# An antibody Fv on the helical face of a LysR family regulator

The surface we are looking at belongs to a LysR family transcriptional regulator from Pseudomonadota. It is mostly helical, with charged side chains lying among leucines, alanines and a proline. The binder covering it was an antibody Fv. Every structure and change in binding described here came from computation, and none was measured at the bench.

Target sequence: MENDPRLSLRLHFDSLTFGRGKADLLQAIAEEGSISAAGRRLGMSYRRAWALVEEMNRHFRAPLVESARGGAGGGGAGLTDLGRAVLGEYRALESLVRGAPQLAALRDMLARK

Starting binder: VH: EVQLQESGPSLVKPSQTLSLTCSVTGDSVTSQPWSWIRKFPGNKLEYMGYIHTNGNTVYHPSLKSRISITRDTSKNQYYLQLNSVTTEDTATYYCARYDGVYWGQGTSVTVSS VL: DIVLTQSPATLSVTPGDSVSLSCRASQSVDAYLHWYQQKSHESPRLLIKYSFIRVSGIPSRFSGSGSGTDFTLSINSVETEDFGMYFCQQDDGSRHTFGGGTKLEIK

Predicted structure:
Amino acid sequence: MENDPRLSLRLHFDSLTFGRGKADLLQAIAEEGSISAAGRRLGMSYRRAWALVEEMNRHFRAPLVESARGGAGGGGAGLTDLGRAVLGEYRALESLVRGAPQLAALRDMLARK
Amino acid sequence: EVQLQESGPSLVKPSQTLSLTCSVTGDSVTSQPWSWIRKFPGNKLEYMGYIHTNGNTVYHPSLKSRISITRDTSKNQYYLQLNSVTTEDTATYYCARYDGVYWGQGTSVTVSS
Amino acid sequence: DIVLTQSPATLSVTPGDSVSLSCRASQSVDAYLHWYQQKSHESPRLLIKYSFIRVSGIPSRFSGSGSGTDFTLSINSVETEDFGMYFCQQDDGSRHTFGGGTKLEIK
């Protein structure tokens, strides 16, 4: 278990790159309920977090992140149904790769201590 | 529609080999990873292992010396073989797709003299 | 192995109550935590994948949250068909483990 490598899976769709960073941002927005709180949790500036959200919302057939209605703090956000679906499909691809026995084989080829 | 069905003996004697078959319809044993999971008396679940799309396998470490998961692509079936069983292997055995969305109905296996 | 500890072991409620079930991992599993329901004489049924993503066909009264080590399954307004066992499962890597389960029963 400690021997499983960290996976960074990056998908390149013409003008959109979608990888762990964007997936983690969607996850954090769902949990924190705001883009700014999600960005802070991930150690990214508000400007960068918002730019990533705007990029995703432009490149998919519908927005992935939407403003929460009537938030008194003015910064509420959550995932749309498409946002949840996109995140789910990306996580499923990660899971297929993370479960591949080739990773254990590569680990066995590393120098031992 | 994806369907899985386990088949095999319901009673096996200690020290013998338990052999189970999972028949898959609506999906391919080569396009998806496929798992074996068992539930012990007392509702404890154990992930036994899986066969990945290229035919390579991953097994729970405690079972590694006794377990074999194989497949027959022409019959669209995959198999569990557990050698040298003891009464502690008494459980309900399930086949399942790796993503957890589709499960067989389960087959109860008792290991007893 | 990553140990998943579910609490409480048993939760007795009246239909209409809202409940939360806890799953705590011995080390971070990121978002790779899933929730299953299993009723008597049935196979496990996947409810929530990747912490909070509801599987198609699962009622909206089920929701999940958490990441890292602390995860929660919430059932808003429990219905009579919801009684049974609930398991969390992690698949962070090649070694998959299940929690010990929470039994949801009628008070």

Residues are numbered sequentially along each chain, not by an antibody convention. Each trial made replacements in the parent sequence, meaning the best design up to that point.

## Across the binding loops

The first trial combined heavy-chain Y98P with light-chain D92E/R95Y. Tyr98 had touched target Leu96 and hydrogen-bonded to the Ser95 backbone, Asp92 had paired with target Arg98, and Arg95 had grazed target Asp4. The variant was predicted to lose much of its affinity. No reliable pose emerged. Proline may have distorted the loop, although the three replacements could not be separated.

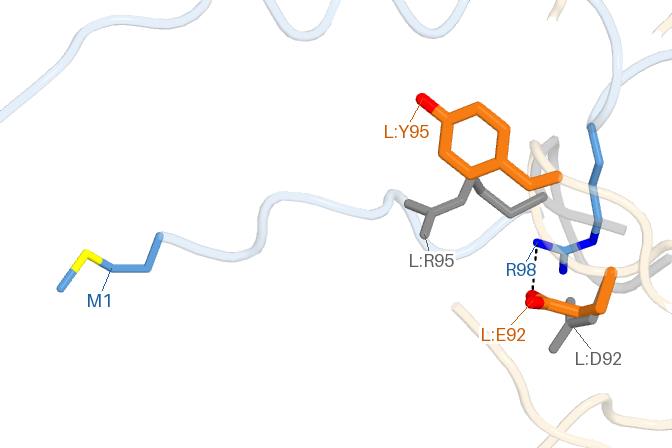
Light-chain D92E/R95Y near target Met1 and Arg98, with old side chains in gray, new ones in orange and target residues in blue. Here and below, any dashes link polar atoms that lie close in one sampled model; the text follows the consensus of the predictions, so the two can differ.

Next came heavy-chain V58P with light-chain I53T/S94A. Val58 had rested on target Pro101 and Ile53 on target Leu87, while the Ser94 backbone had hydrogen-bonded to target Asp4. The predicted outcome was a large loss of affinity. The binder could not be placed confidently, perhaps because two nonpolar contacts were disturbed at once.

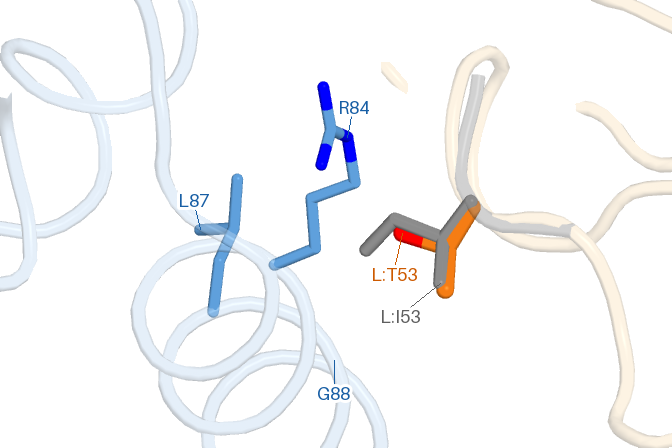
Light-chain I53T, laid onto the parent's pose, near target Arg84, Leu87 and Gly88.

The third trial joined heavy-chain H52F to light-chain D30E/Y32F. His52 had hydrogen-bonded to the target's Leu96 backbone and touched Ala100 and Pro101. Asp30 had paired with target Arg20, and Tyr32 had lain against target Glu94 and Arg98, hydrogen-bonding to the glutamate. In this variant, the binder's modelled hold was stronger, and it became the parent sequence.

Phe52 packed against target Leu96, Ala100 and Pro101. The longer Glu30 reached both Arg20 and Arg98 on the target, and Phe32 spread over target Arg91, Glu94, Ser95 and Arg98. Broader packing and the added salt bridge plausibly outweighed the lost hydrogen bonds.

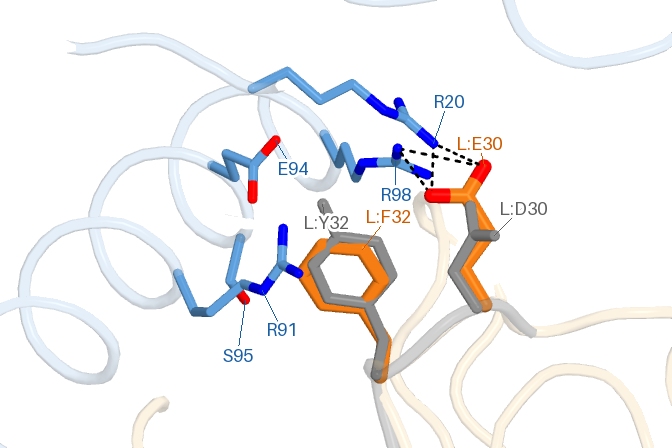
Light-chain D30E/Y32F among target Arg20, Arg91, Glu94, Ser95 and Arg98.

Then came heavy-chain N56R/Y98F, where Asn56 had touched target Pro101 and Tyr98 had contacted target Ser95 and Leu96. This variant of the binder gained predicted affinity, and both replacements were carried forward. Arg56 and Phe98 kept the packing on target Pro101 and Leu96, respectively. The tyrosine's hydrogen bond disappeared, but light-chain Tyr50 gained one to target Ser95. That exchange may have helped, though neither replacement was tested alone.

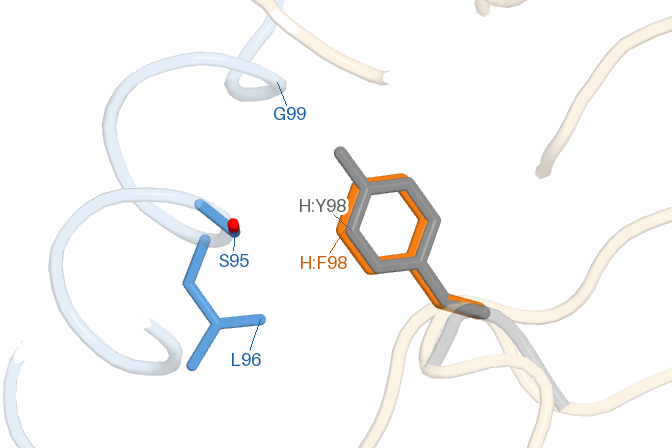
Heavy-chain Y98F beside target Ser95, Leu96 and Gly99.

## Along the target helix, from Arg91 to Gly99

In light-chain A31E/Y50R, the alanine had only brushed target Gln27 and Arg91, whereas the tyrosine had covered target Arg91, Ala92 and Ser95. The model returned severely impaired binding. There was no dependable pose to inspect, but an arginine placed beside target Arg91 could have been repelled.

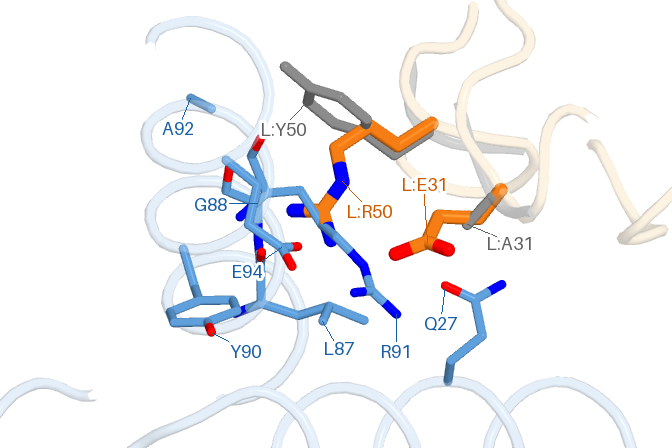
Light-chain A31E/Y50R, laid onto the parent's pose, near target Gln27, Arg91 and Ala92.

Let's talk about heavy-chain Y50K with light-chain Q27L. This other Tyr50 had lain on target Gly99 and hydrogen-bonded to its backbone, while the binder's Gln27 had made no lasting contact. The pair badly hurt predicted binding and left the pose uncertain. Glycine exposes backbone that a flat ring can cover, so losing the tyrosine was the likelier cause.

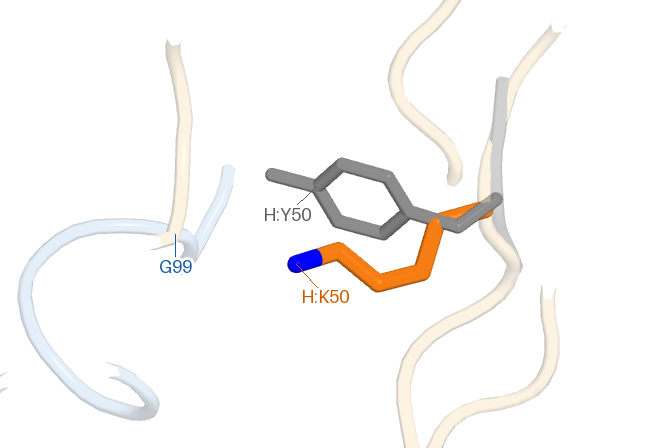
Heavy-chain Y50K, laid onto the parent's pose, beside target Gly99.

The next trial was light-chain F32L/I53L/S94G. Phe32 had covered target Arg91, Glu94 and Arg98, Ile53 had touched target Leu87, and Ser94 had made only glancing contacts. The variant was expected to lose affinity. Leu53 added target Arg84, but Leu32 retained only Arg98, and light-chain Tyr50 lost its bond to target Ser95. Leucine probably could not span the helix as the ring had.

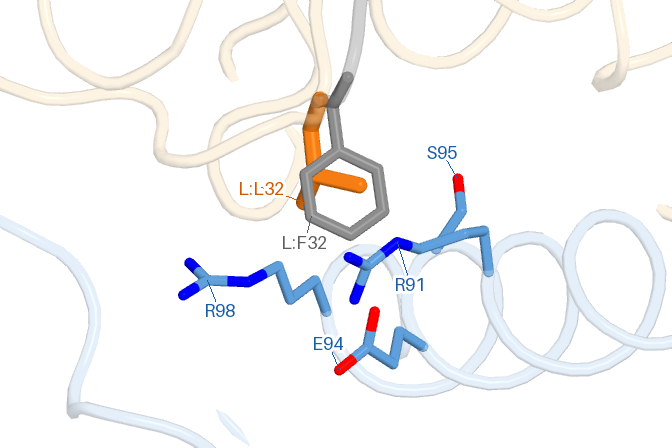
Light-chain F32L facing target Arg91, Glu94, Ser95 and Arg98.

Light-chain Y50M changed only the tyrosine that lay on target Arg91 and Ala92 and hydrogen-bonded to Ser95. The predicted outcome was a steep fall in affinity, with no trustworthy pose. Methionine offers neither a ring nor a hydroxyl, which suggested that nonpolar bulk alone was insufficient here.

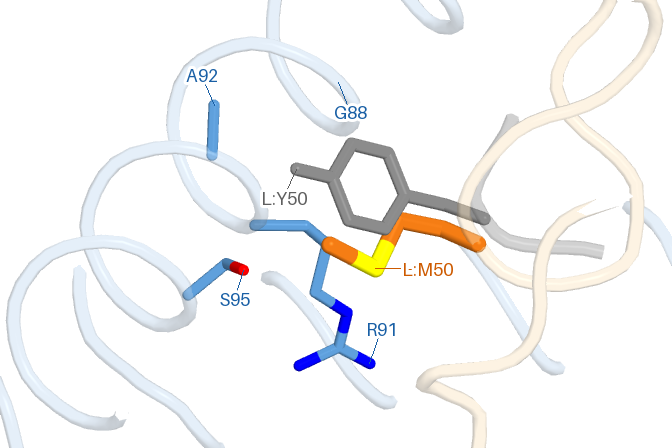
Light-chain Y50M near target Gly88, Arg91, Ala92 and Ser95.

## Around target Ser95 and Leu96

Heavy-chain F98R replaced the ring resting on target Leu96. The binder's computed hold was far weaker, and its placement became unreliable. The likely difficulty was putting a charge, which prefers water, against a leucine.

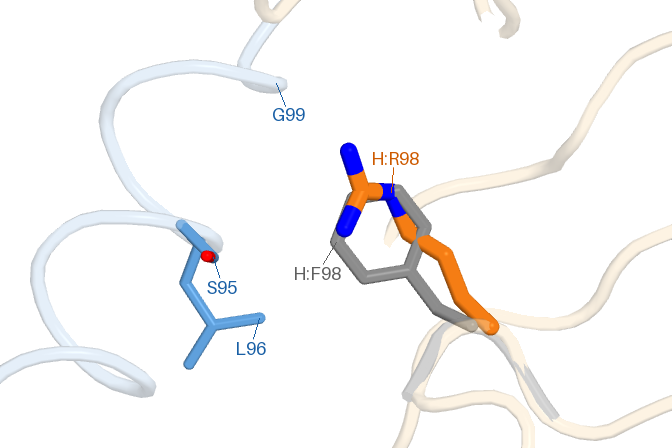
Heavy-chain F98R, laid onto the parent's pose, near target Ser95, Leu96 and Gly99.

Heavy-chain F98W with light-chain E30W changed that same ring, along with the glutamate bridging target Arg20 and Arg98. This variant roughly kept its predicted affinity, and the parent sequence stayed. Trp98 packed against target Gly99 instead of Leu96, and Trp30 lay on target Arg20. Light-chain Phe32 traded target Arg91 for Ser95, while light-chain Tyr50 lost its hydrogen bond. New aromatic packing may have offset the missing polar contacts.

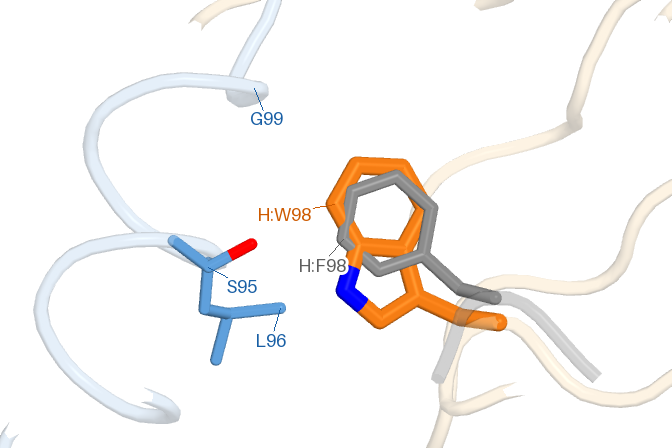
Heavy-chain F98W beside target Ser95, Leu96 and Gly99.

Heavy-chain Y50R was then combined with light-chain Y50N/D92G. On the target, the heavy-chain tyrosine had held Gly99, the light-chain tyrosine Arg91, Ala92 and Ser95, and the aspartate Arg98. The model reported greatly impaired binding and no convincing pose. Removing two rings and a salt bridge together probably left too little support.

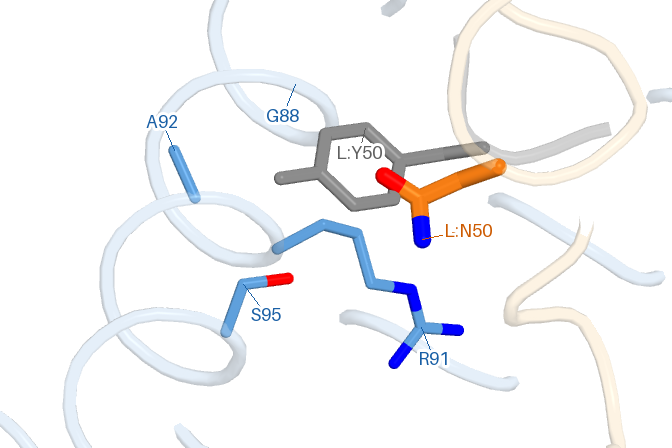
Light-chain Y50N, laid onto the parent's pose, near target Gly88, Arg91, Ala92 and Ser95.

Let's turn to heavy-chain F98S, again at the phenylalanine touching target Leu96. It sharply hurt predicted binding, and the complex could not be modelled with confidence. Small, polar serine presumably left a gap where the ring had been.

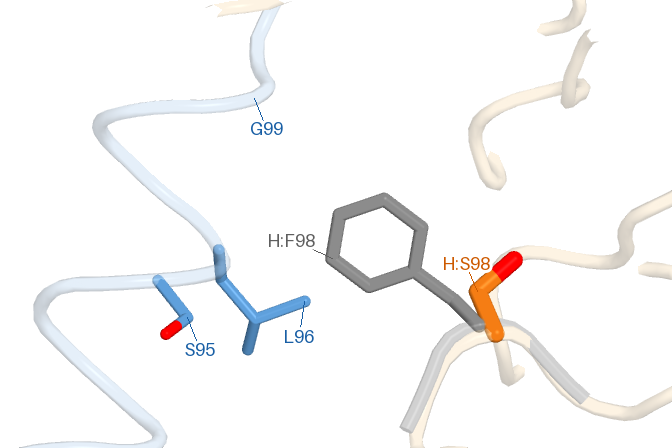
Heavy-chain F98S, laid onto the parent's pose, near target Ser95, Leu96 and Gly99.

## The light-chain loops around target Arg98

Light-chain G93T added a side chain where glycine had only skimmed target Asp4, Arg98 and Gly99. The variant was predicted to gain affinity and became the parent sequence. Thr93 packed against target Asp4, and neighbouring Asp92 gained a backbone hydrogen bond to target Arg98. Threonine is less flexible than glycine, so it may also have steadied the loop.

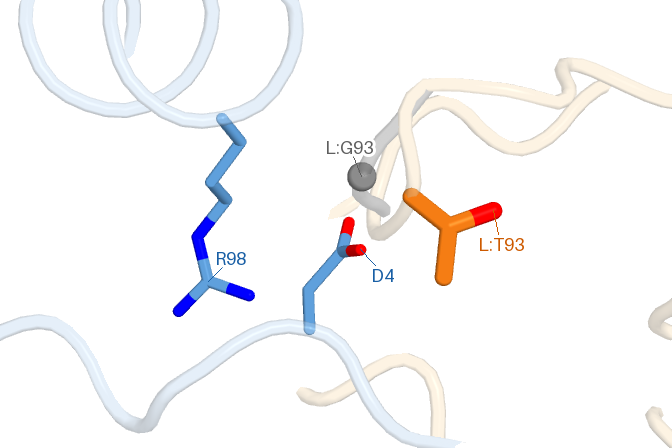
Light-chain G93T beside target Asp4 and Arg98.

Heavy-chain N54T came with light-chain F32Q/I53F. Asn54 had grazed target Gln102, Phe32 had covered target Arg91, Glu94 and Arg98, and Ile53 had touched target Leu87. The computed outcome was a large loss of affinity. Thr54 changed little, and Phe53 added target Arg84 and Gly88, but Gln32 kept only Arg98. Light-chain Tyr50 lost its hydrogen bond, and light-chain Phe52 left target Leu79. Reduced packing at position 32 probably contributed, and the bulkier residue 53 may have displaced its neighbours.

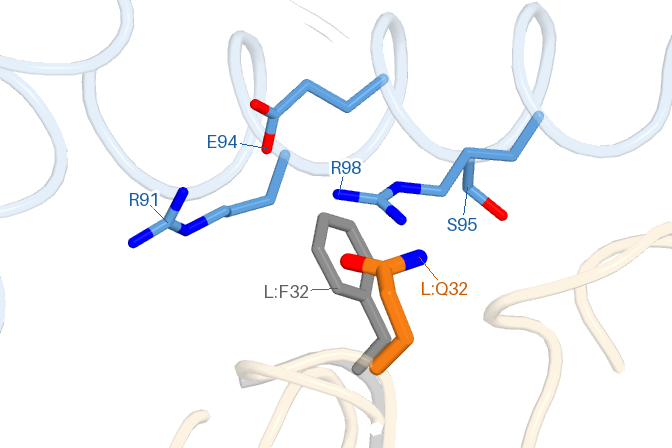
Light-chain F32Q facing target Arg91, Glu94, Ser95 and Arg98.

Heavy-chain F98N with light-chain D91H changed the ring on target Leu96 and the aspartate hydrogen-bonded to target Ser95. The binder's predicted hold was weaker. Asn98 found no stable partner, His91 merely brushed the serine, and light-chain Tyr50 and Asp92 lost their hydrogen bonds, although light-chain Phe32 gained contact with target Ser95. A thinner polar network and the missing ring likely both mattered. The contacts did not explain why this fared less badly than F98S.

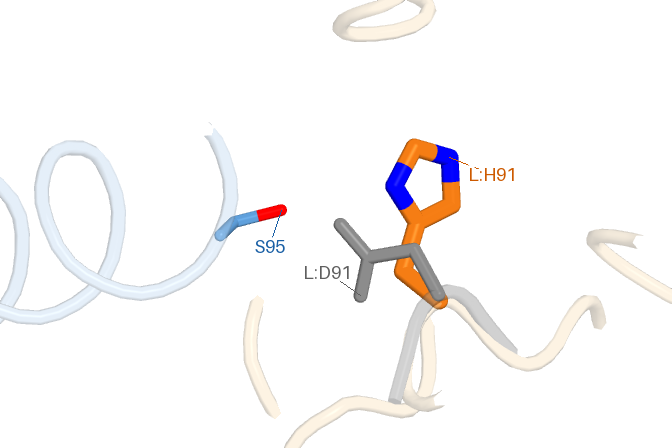
Light-chain D91H beside target Ser95.

Light-chain F32Y restored the starting tyrosine where phenylalanine had covered target Arg91, Glu94 and Arg98. This variant of the binder lost predicted affinity. Tyr32 recovered its hydrogen bond to Glu94 but gave up the Arg91 contact. This single replacement isolated the preference for phenylalanine. A hydroxyl must shed water to enter an interface, and its new bond may not have repaid that cost and the lost packing.

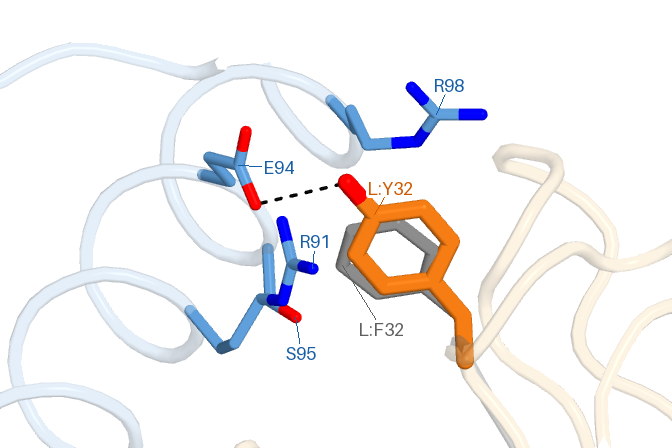
Light-chain F32Y facing target Arg91, Glu94, Ser95 and Arg98.

Light-chain E30I/F32D replaced the same ring and the glutamate paired with target Arg20 and Arg98. The model indicated much poorer binding, without a credible pose. Isoleucine cannot form salt bridges, and an aspartate near target Glu94 may have added repulsion.

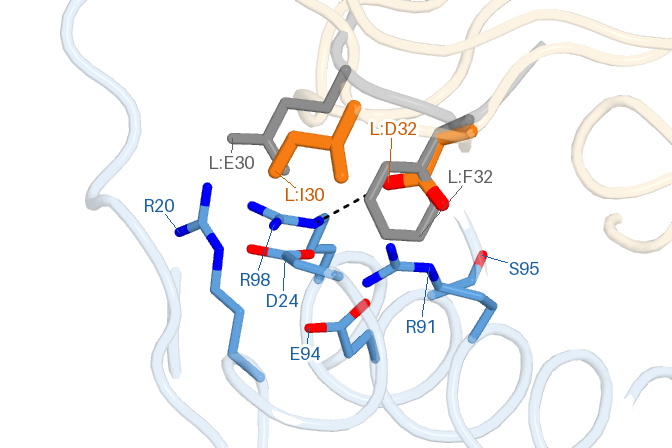
Light-chain E30I/F32D near target Arg20, Arg91, Glu94 and Arg98.

## The interface as a whole

The best design carried heavy-chain H52F/N56R/Y98F and light-chain D30E/Y32F/G93T. Its predicted binding was far better than at the start, with moderate confidence in the modelled interface.

Final binder: VH: EVQLQESGPSLVKPSQTLSLTCSVTGDSVTSQPWSWIRKFPGNKLEYMGYIFTNGRTVYHPSLKSRISITRDTSKNQYYLQLNSVTTEDTATYYCARFDGVYWGQGTSVTVSS VL: DIVLTQSPATLSVTPGDSVSLSCRASQSVEAFLHWYQQKSHESPRLLIKYSFIRVSGIPSRFSGSGSGTDFTLSINSVETEDFGMYFCQQDDTSRHTFGGGTKLEIK

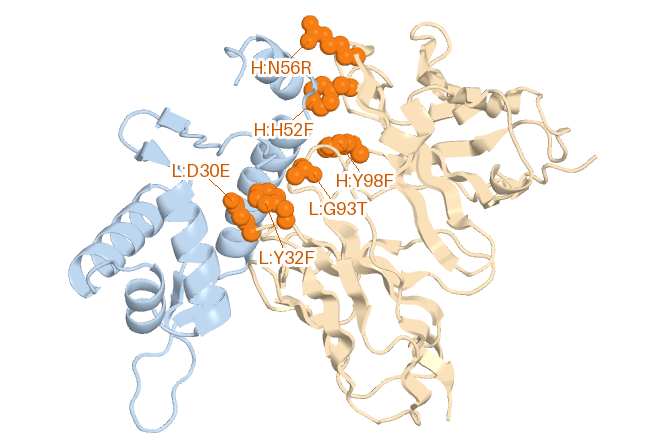
The final complex, with the target in pale blue, the binder in pale orange and side chains that differ from the start as orange spheres.

So what did this target want? The predictions favored aromatic rings along its helix. The clearest cases were light-chain Phe32 across target Arg91, Glu94 and Arg98, light-chain Tyr50 hydrogen-bonded to target Ser95, and heavy-chain Phe98 on target Leu96, where tryptophan was tolerated in one combination. Heavy-chain Tyr50 and Phe52 continued the cover from target Gly99 to Pro101, though they were only changed alongside other residues.

Around those rings, the favored light chain offered Glu30 and Asp92 to the target's arginines, Asp91 to its Ser95, and Thr93 to its Asp4, with nonpolar Phe52 and Ile53 over its Leu87. The predictions argued against trading the central rings for small, flexible or charged side chains, and against restoring a hydrogen bond at light-chain position 32 at the expense of packing.